The target was the YvlB N-terminal domain-containing protein from Thermotogae.

Target sequence: MDREEVLKILKLVADGKVSPEQGRDLLEEFFESYEEEKSGRKFSIEVVDNHSGKVEAHIRLPVRLAKFVGNFVKEKDANFKIGDRVVDYNLKEVLEEVIKSGESVEIETGDKRVTIKIED

Starting antibody Fv, with its heavy (HC) and light (LC) chains each numbered sequentially: VH: QVQLQQSGPRLVRPSQTLSLTCAISGDSVSNSNSIWSWIRQSPSRGLEWLGRTIYFGEWNNDYAVSVKSRITVNPDTSRNQFTLQLNSVTPEDTALYYCARIDINTDVGGFQYWGQGTLVTVSS VL: QSALTQPASVSGSPGQSITISCTGTSSDIGDNDFVTWYQQHPDKAPKVLLYYVSYRPSGVSSRFSGSKSGNTASLTISGLQAEDQADYHCSSLLEGFRAVFGGGTKLTVL

Folding the sequences together gives this model.
């Protein structure tokens, strides 16, 4: 996952504890995961005022920063809507579903509607 | 080209309110991709994050536990600036104060833009 | 006092390599890849030196490298030069876009 894991794998090969072929396979799996984390995909988060209908904010948030926004949905009564379905997911599950499916999510909270989708 | 220009008094008396201003050029304080923060630095504590404001359709503020009861960070869209208010100061609040910005449209996750710093002394 | 622990000072001679450590909790360092290093020269604001543990911004020399093992992040400066004499700070980004800093390390180039 990080540079320390690459060094651990290389050290195992150098110490003769795994074969060069096993080391290559481990590195290939690590690099595939590493490249996915560095993909540069972003959430597009759009905040609309329900009373005026105006877009008040449009946030382009890198996927790997998304874990830091968990406290911005404060109310228990927020409704998460994926496509036309209302779902009983927490925010983390919603973000994971957006990544997997590419479908947008809507959140209704107070006077605001928040739309979350993956930006290509 | 984002620049942060600080202003405010350099001497504050104990029990008073410390107020500092950070004027922004090259960006808007209401840009939802920017996190506006105050950080202070002293020899005894090093760099210390104090708090931040961000606009995600509403203003959202958060503060360090150590100052939470005394601090307010206020955006001002008409003047394109944000302020720090720290109430009931003591000499322990003597520090070099910085405003700083994180651009969340990048994956840096760190403070890329800093004001010039304002040394504030709290004494009688 | 500081949430992250750094040595107060380190020193080295020109051409040598030095390493500065930054130790925290699993939530601050071990399980958190948003670790940033700042370089601060006298009378200047801090400048991002490395981010995401090891990434260099444009314009930062390849002599600066970063790594993390367990709950300790490390900054390594190879080929030490006089202009590297500065204060170095580590930082972690936390939930809610909060941040914590280390106490800082003064590097002296002999």
């Amino acid at each position: 996952m990080d540079r320390e894991e690459v060094l651990k794998i290389l050290k195992l090969v150098a110490d003769g504890k795994v074969s060069p072929e096993q080391g290559r396979d481990l590195l290939e799996e690590f690099f595939e995961s590493y490249e996915e984390e560095k993909s540069g995909r972003k959430f597009s988060i759009e905040v609309v005022d329900n009373h005026s209908g105006k877009v008040e904010a449009h946030i382009r948030l890198p996927v790997r920063l998304a874990k830091f926004v968990g406290n911005f949905v404060k109310e228990k009564d927020a409704n998460f809507k994926i496509g036309d379905r209302v779902v009983d997911y927490n925010l983390k599950e919603v973000l994971e579903e957006v990544i997997k499916s590419g479908e947008s999510v809507e959140i209704e909270t107070g006077d605001k509607r928040v739309t979350i989708k993956i930006e290509d | 080209q984002v620049q942060l220009q600080q202003s405010g008094p350099r001497l504050v008396r104990p029990s008073q309110t410390l107020s500092l201003t950070c004027a922004i050029s090259g960006d808007s304080v209401s840009n939802s991709n920017s996190i506006w923060s105050w950080i202070r630095q002293s020899p005894s504590r090093g760099l210390e994050w104090l708090g931040r404001t961000i606009y995600f359709g509403e203003w959202n503020n958060d503060y360090a536990v150590s100052v939470k009861s005394r601090i307010t960070v206020n955006p001002d869209t008409s003047r394109n600036q944000f302020t720090l208010q720290l109430n009931s100061v003591t000499p322990e609040d003597t520090a070099l104060y910085y405003c700083a910005r994180i651009d969340i449209n990048t994956d840096v996750g760190g403070f890329q833009y800093w004001g010039q710093g304002t040394l504030v002394t709290v004494s009688s | 006092q500081s949430a992250l622990t750094q040595p107060a000072s380190v020193s080295g001679s020109p051409g040598q390599s030095i390493t500065i450590s930054c130790t925290g909790t699993s939530s601050d360092i071990g399980d958190n890849d948003f670790v940033t290093w700042y370089q601060q020269h006298p009378d200047k604001a801090p400048k991002v030196l490395l981010y995401y543990v090891s990434y260099r911004p444009s314009g930062v020399s390849s002599r600066f490298s970063g790594s993390k093992s367990g709950n300790t992040a490390s900054l390594t400066i190879s080929g030490l030069q006089a202009e590297d004499q500065a204060d170095y700070h580590c930082s972690s980004l936390l939930e809610g876009f909060r941040a914590v800093f280390g106490g800082g390390t003064k590097l002296t180039v002999l």

Every structure and binding outcome here was predicted by computation, and none was measured.

## Mutant 1

HC V108→I with LC Y55→D appeared to boost predicted binding. In CDR-L2, the tyrosine had rested against target Y34 and K38, whereas the aspartate formed a salt bridge with target R64. HC position 108, in CDR-H3, made no steady contact with either side chain. The charge pair was the likelier source of the gain, although neither change was tried alone. This mutant became the incumbent, the best design so far and the basis for further changes.

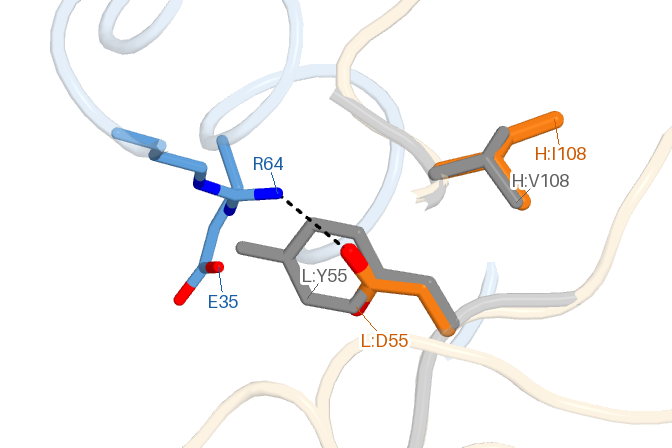
LC Y55→D and HC V108→I near target E35 and R64, with the old binder laid onto the new pose, old side chains gray, new ones orange and target residues blue. The close-ups each come from a single predicted structure, whose polar contacts are dashed; the text counts only contacts that most of the models share.

## Mutant 2

With HC I54→F, HC T106→N and HC D107→S, the modelled interaction was reinforced. In CDR-H2, HC F54 met target F72 as the isoleucine had, now pairing aromatic rings. HC position 106 still only grazed the target, and HC S107 gave up a salt bridge to target R64, perhaps affordable because LC D55 also paired with that arginine. HC F56 gained packing on target I45, V47 and A57, which may have outweighed contacts lost by HC S32, N33 and R52. All three changes were carried forward.

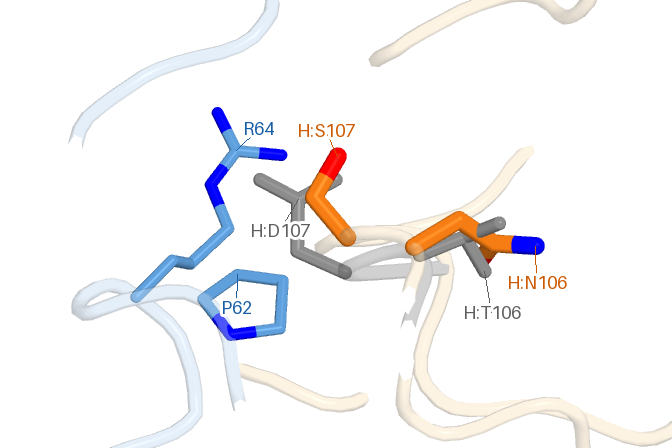
HC D107→S and HC T106→N near target P62 and R64, with the old binder laid onto the new pose.

## Mutant 3

After HC S32→T, HC I104→L and LC R56→P, the antibody was predicted to bind far worse, and the incumbent stayed. HC I104 had lain against the hydrophobic target residues I59, L61 and F72, while HC S32 only brushed the surface and LC R56 had no steady partner. The mutant could not be placed reliably, so its contacts offered no explanation.

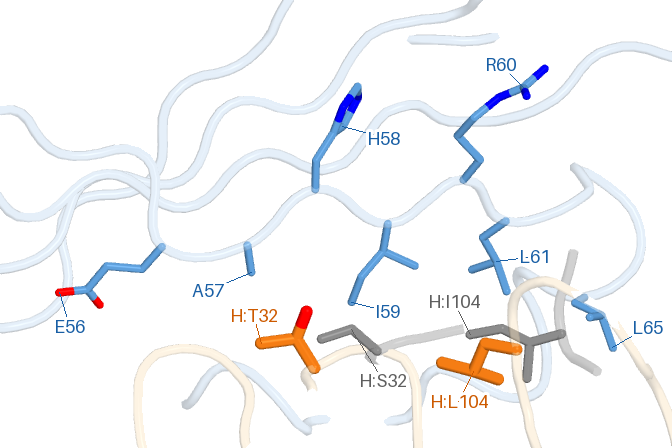
HC I104→L and HC S32→T beside target E56 through L61 and L65.

## Mutant 4

Against the incumbent, HC G110→A, LC P57→L and LC E95→D lost heavily on predicted binding. The first two positions had no steady target contact before or after. In CDR-L3, LC D95 gained a hydrogen bond to the backbone of target G70, but among other rearrangements HC N33 left target I59 and HC I104 left target F72. Replacing glycine and proline may have reshaped the loops.

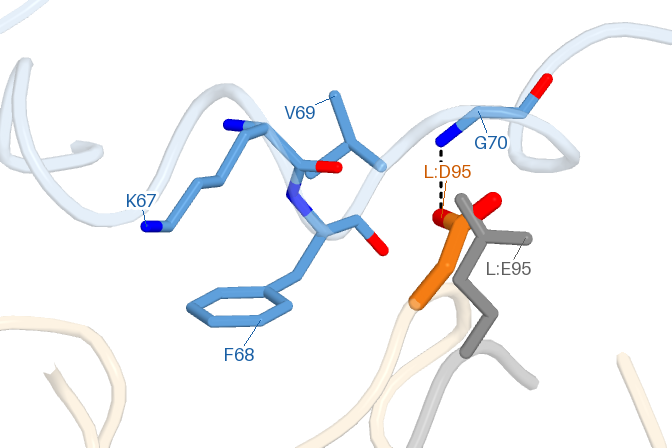
LC E95→D beside target K67, F68, V69 and G70.

## Mutant 5

For HC F54→I, HC S107→D and LC D55→Y, all returns to starting residues, computed affinity was much lower than the incumbent's. HC D107 recovered its salt bridge to target R64, while LC Y55 replaced its own with a hydrogen bond and packing. HC I54 still touched target F72, but HC I104 no longer did, and HC E58 lost its salt bridge to target K74. The result supported the earlier changes as a group.

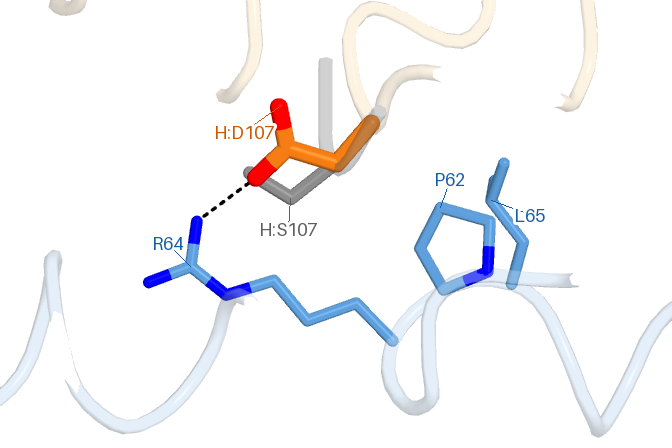
HC S107→D beside target P62, R64 and L65.

## Mutant 6

HC I102→M with LC A99→L appeared to compromise predicted binding, and neither was kept. These positions, in CDR-H3 and CDR-L3, made no steady target contact in either form. Nearby HC I104 lost its packing on target I59, suggesting an indirect effect on how the loop sat.

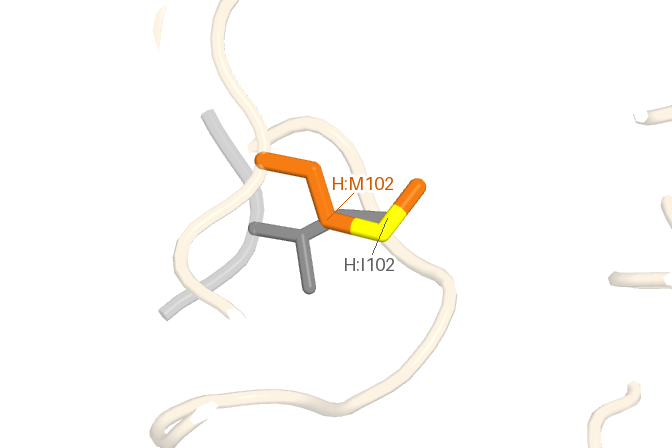
HC I102→M, with no target residue close enough to be drawn.

## Mutant 7

With HC F56→I, HC N106→D and LC E95→L, the modelled interaction was about as strong as before, and the incumbent stayed. HC F56 had spread over target I45, V47, A57, H58, I59 and F72, but the smaller isoleucine reached only F72. HC D106 had no steady partner. LC L95 packed against target K67 and F68, possibly offsetting the loss of the ring.

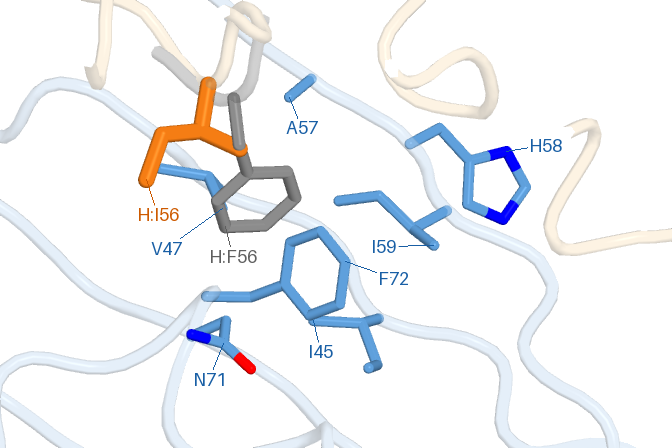
HC F56→I among target I45, V47, A57, H58, I59, N71 and F72.

## Mutant 8

After HC N33→V, HC F56→Y and LC R56→K, the antibody ended up binding far worse in the model. In CDR-H1, HC N33 had packed on target I59 and hydrogen-bonded to the backbone of target R60; valine, which lacks the amide, did neither. HC Y56 held only target F72, adding a hydrogen bond to its backbone, and LC position 56 remained without steady contact. The pose shifted, and HC F54, HC I104 and LC F34 also lost contacts.

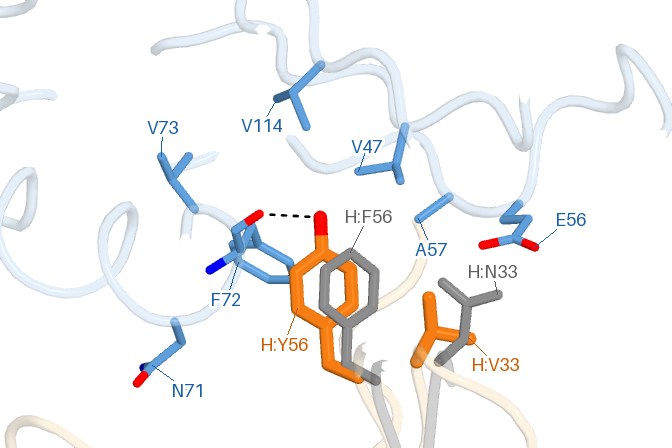
HC F56→Y and HC N33→V near target V47, A57, N71 and F72, with the old binder laid onto the new pose.

## Mutant 9

Against the incumbent, HC F56→N, HC N106→F and HC G109→T won on predicted binding. HC N56 surrendered the ring's broad packing but kept target F72 and hydrogen-bonded to the backbone of target N71. In CDR-H3, two marginal positions became engaged: HC F106 lay against target E35 and E36, presumably along their aliphatic portions, and HC T109 against target L65.

HC N105 and S107 also gained hydrogen bonds, to target R60 and S39 respectively. The fuller use of this loop plausibly outweighed contacts lost by LC N32 and F34. All three changes entered the incumbent.

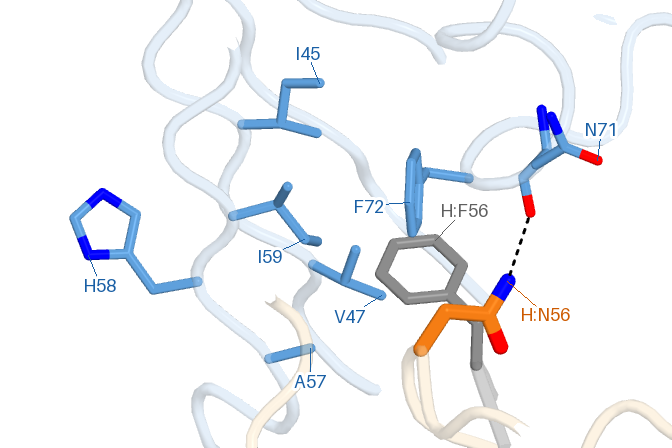
HC F56→N among target I45, V47, A57, H58, I59, N71 and F72.

## Mutant 10

For HC N105→W, LC D55→Q and LC F97→W, expected affinity was much lower than the new incumbent's, and no dependable pose emerged. HC N105 had hydrogen-bonded to target K42 and R60, LC D55 had paired with target R64, and LC F97 had nestled against target F68, N71 and F72. Either the lost charge or the bulky indoles could have been responsible.

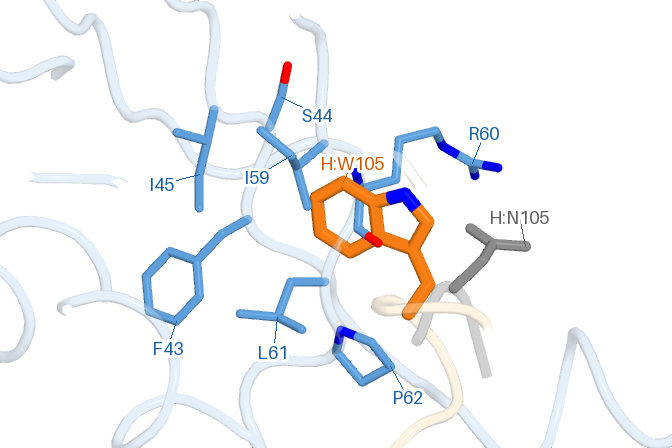
HC N105→W near target F43 through I45 and I59 through P62, with the mutant laid onto the incumbent's pose.

## Mutant 11

HC S32→L, LC L93→I and LC F97→A appeared to compromise predicted binding severely, leaving the antibody's placement uncertain. HC S32 had touched target I59, and both LC residues had bordered target F68. Alanine removed a ring from that aromatic patch, isoleucine altered the branching beside it, and leucine may have crowded the serine's site. Their effects could not be separated.

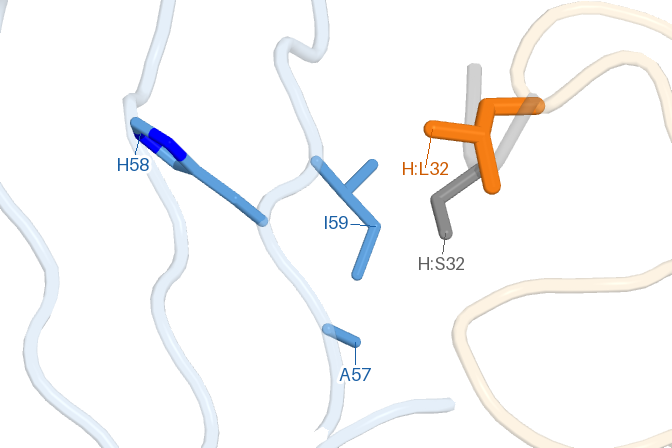
HC S32→L beside target A57, H58 and I59.

## Mutant 12

With HC G57→E, HC I104→Y and LC Y52→Q, the modelled interaction was greatly undermined, and no trustworthy pose was found. The old contacts suggested possible causes. HC G57 had sat near target E56, where a glutamate might be repelled. HC I104 had fitted against target L61 and F72, perhaps too snugly for tyrosine, and LC Y52 had offered target R64 an aromatic face that glutamine lacks.

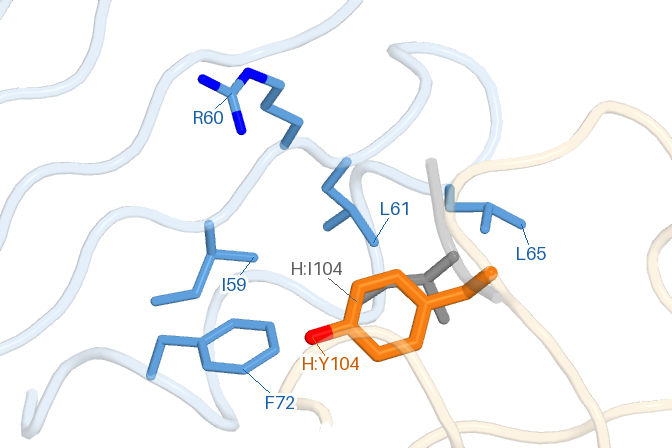
HC I104→Y among target I59, R60, L61, L65 and F72.

## Mutant 13

Against the incumbent, LC F34→W, LC G96→L and LC F97→Q lost by a wide margin on predicted binding. LC F34 had covered target L65, K67 and F68, and the backbone of LC G96 had hydrogen-bonded to target N71. Added bulk at those sites, or a polar residue replacing LC F97, may have spoiled the fit around target F68, but the modelled complex was too uncertain to tell.

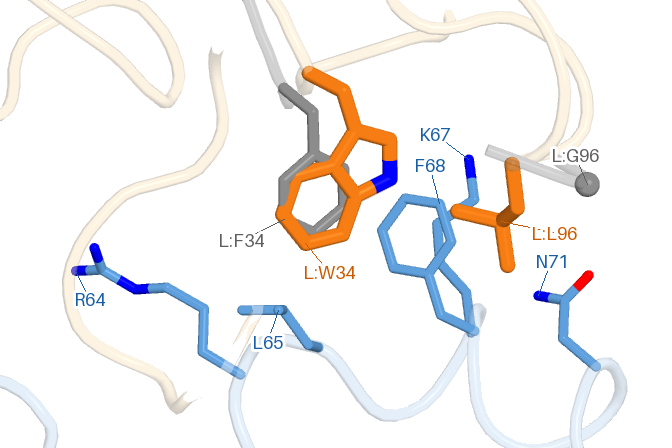
LC F34→W and LC G96→L near target R64, L65, K67, F68 and N71, with the mutant laid onto the incumbent's pose.

## Mutant 14

For LC N32→D with LC Y52→D, computed affinity was much lower. Locally, both looked favorable: LC D32 turned a glancing contact with target K67 into a backbone hydrogen bond, and LC D52 exchanged packing on target R64 for a salt bridge. However, the pose moved, separating HC N33 from target I59 and breaking hydrogen bonds from HC N105 to target K42 and R60. The new pairings apparently came at the expense of the HC contacts.

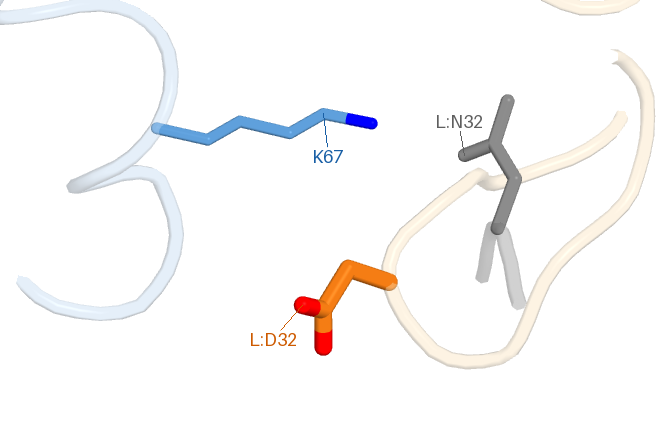
LC N32→D beside target K67.

## Mutant 15

HC N33→D with HC Y55→N appeared to weaken predicted binding greatly. HC D33 kept the hydrogen bond to the backbone of target R60 but no longer packed on target I59 or R60. HC position 55 only skimmed target E56 in either form. CDR-H3 also lost contacts with target E36, S39 and R60, suggesting that the disturbance spread beyond the changed sites.

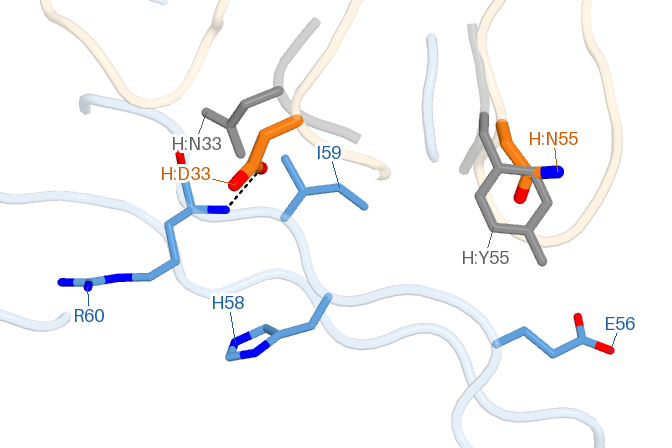
HC N33→D and HC Y55→N beside target E56, H58, I59 and R60.

## Mutant 16

After HC N105→Y and LC L94→K, the antibody was predicted to bind about as well as before, and the incumbent stayed. HC Y105 kept its backbone hydrogen bond to target K42 and traded the amide's bonds for one to target E36, plus packing on target E36, K42 and R60. LC position 94 still only grazed target F68, and HC N56 lost its bond to target N71. Gains and losses seemed to cancel.

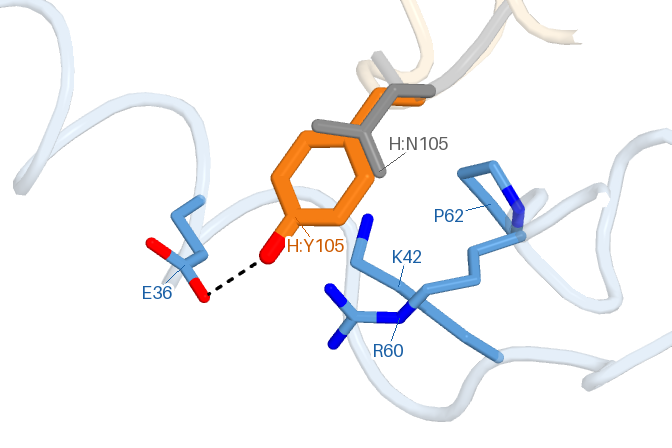
HC N105→Y among target E36, K42, R60 and P62.

## Mutant 17

With HC I104→L and LC S58→H, predicted binding was essentially undisturbed, and neither change was adopted. Leucine packed on target L61 and F72 just as isoleucine had. Histidine retained the contact with target F31 and the backbone hydrogen bond to target E35, with packing replacing the serine's side-chain bond. This tolerance of HC L104 cast suspicion on the other changes in mutant 3, although the incumbent had differed then.

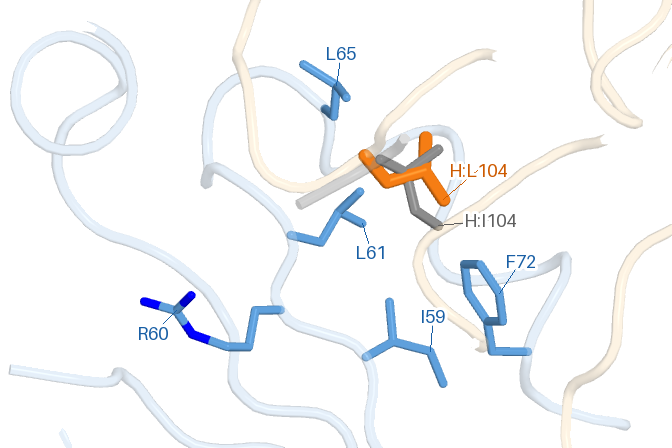
HC I104→L among target I59, R60, L61, L65 and F72.

## What the target favored

Mutant 9 was the best design overall, with a confidently modelled interface and far better predicted binding than the start. It carried HC I54→F, F56→N, T106→F, D107→S, V108→I and G109→T, together with LC Y55→D.

Final sequences: VH: QVQLQQSGPRLVRPSQTLSLTCAISGDSVSNSNSIWSWIRQSPSRGLEWLGRTFYNGEWNNDYAVSVKSRITVNPDTSRNQFTLQLNSVTPEDTALYYCARIDINFSITGFQYWGQGTLVTVSS VL: QSALTQPASVSGSPGQSITISCTGTSSDIGDNDFVTWYQQHPDKAPKVLLYYVSDRPSGVSSRFSGSKSGNTASLTISGLQAEDQADYHCSSLLEGFRAVFGGGTKLTVL

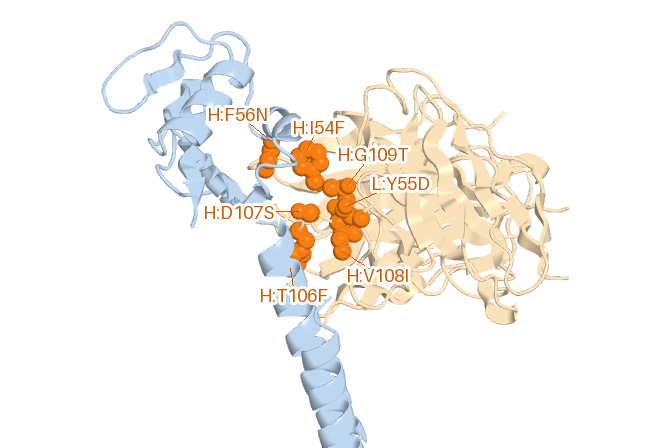
The whole final complex, with the target pale blue, the binder pale orange and side chains that differ from the start as orange spheres.

The predictions favored hydrophobic cover for target L61, L65, F68 and F72: phenylalanines at HC 54, LC 34 and LC 97, leucine at LC 93, and isoleucine or leucine at HC 104. Around this patch they favored a neutral amide at HC 33 for the backbone of target R60, and LC D55 with aromatic LC Y52 for target R64. CDR-H3 fared best with HC F106 against target E35 and E36, followed by the small, polar HC S107 and T109. HC 105 accepted asparagine or tyrosine, and HC 56 did not need a ring.

Because changes always came in groups, the cautions remained inferences. The predictions disfavored every mutant that replaced LC F97, LC Y52, LC D55 or HC N33, or enlarged HC S32. They also argued against assuming that loop positions without contacts were free to change, and against adding a salt bridge at the cost of the established pose.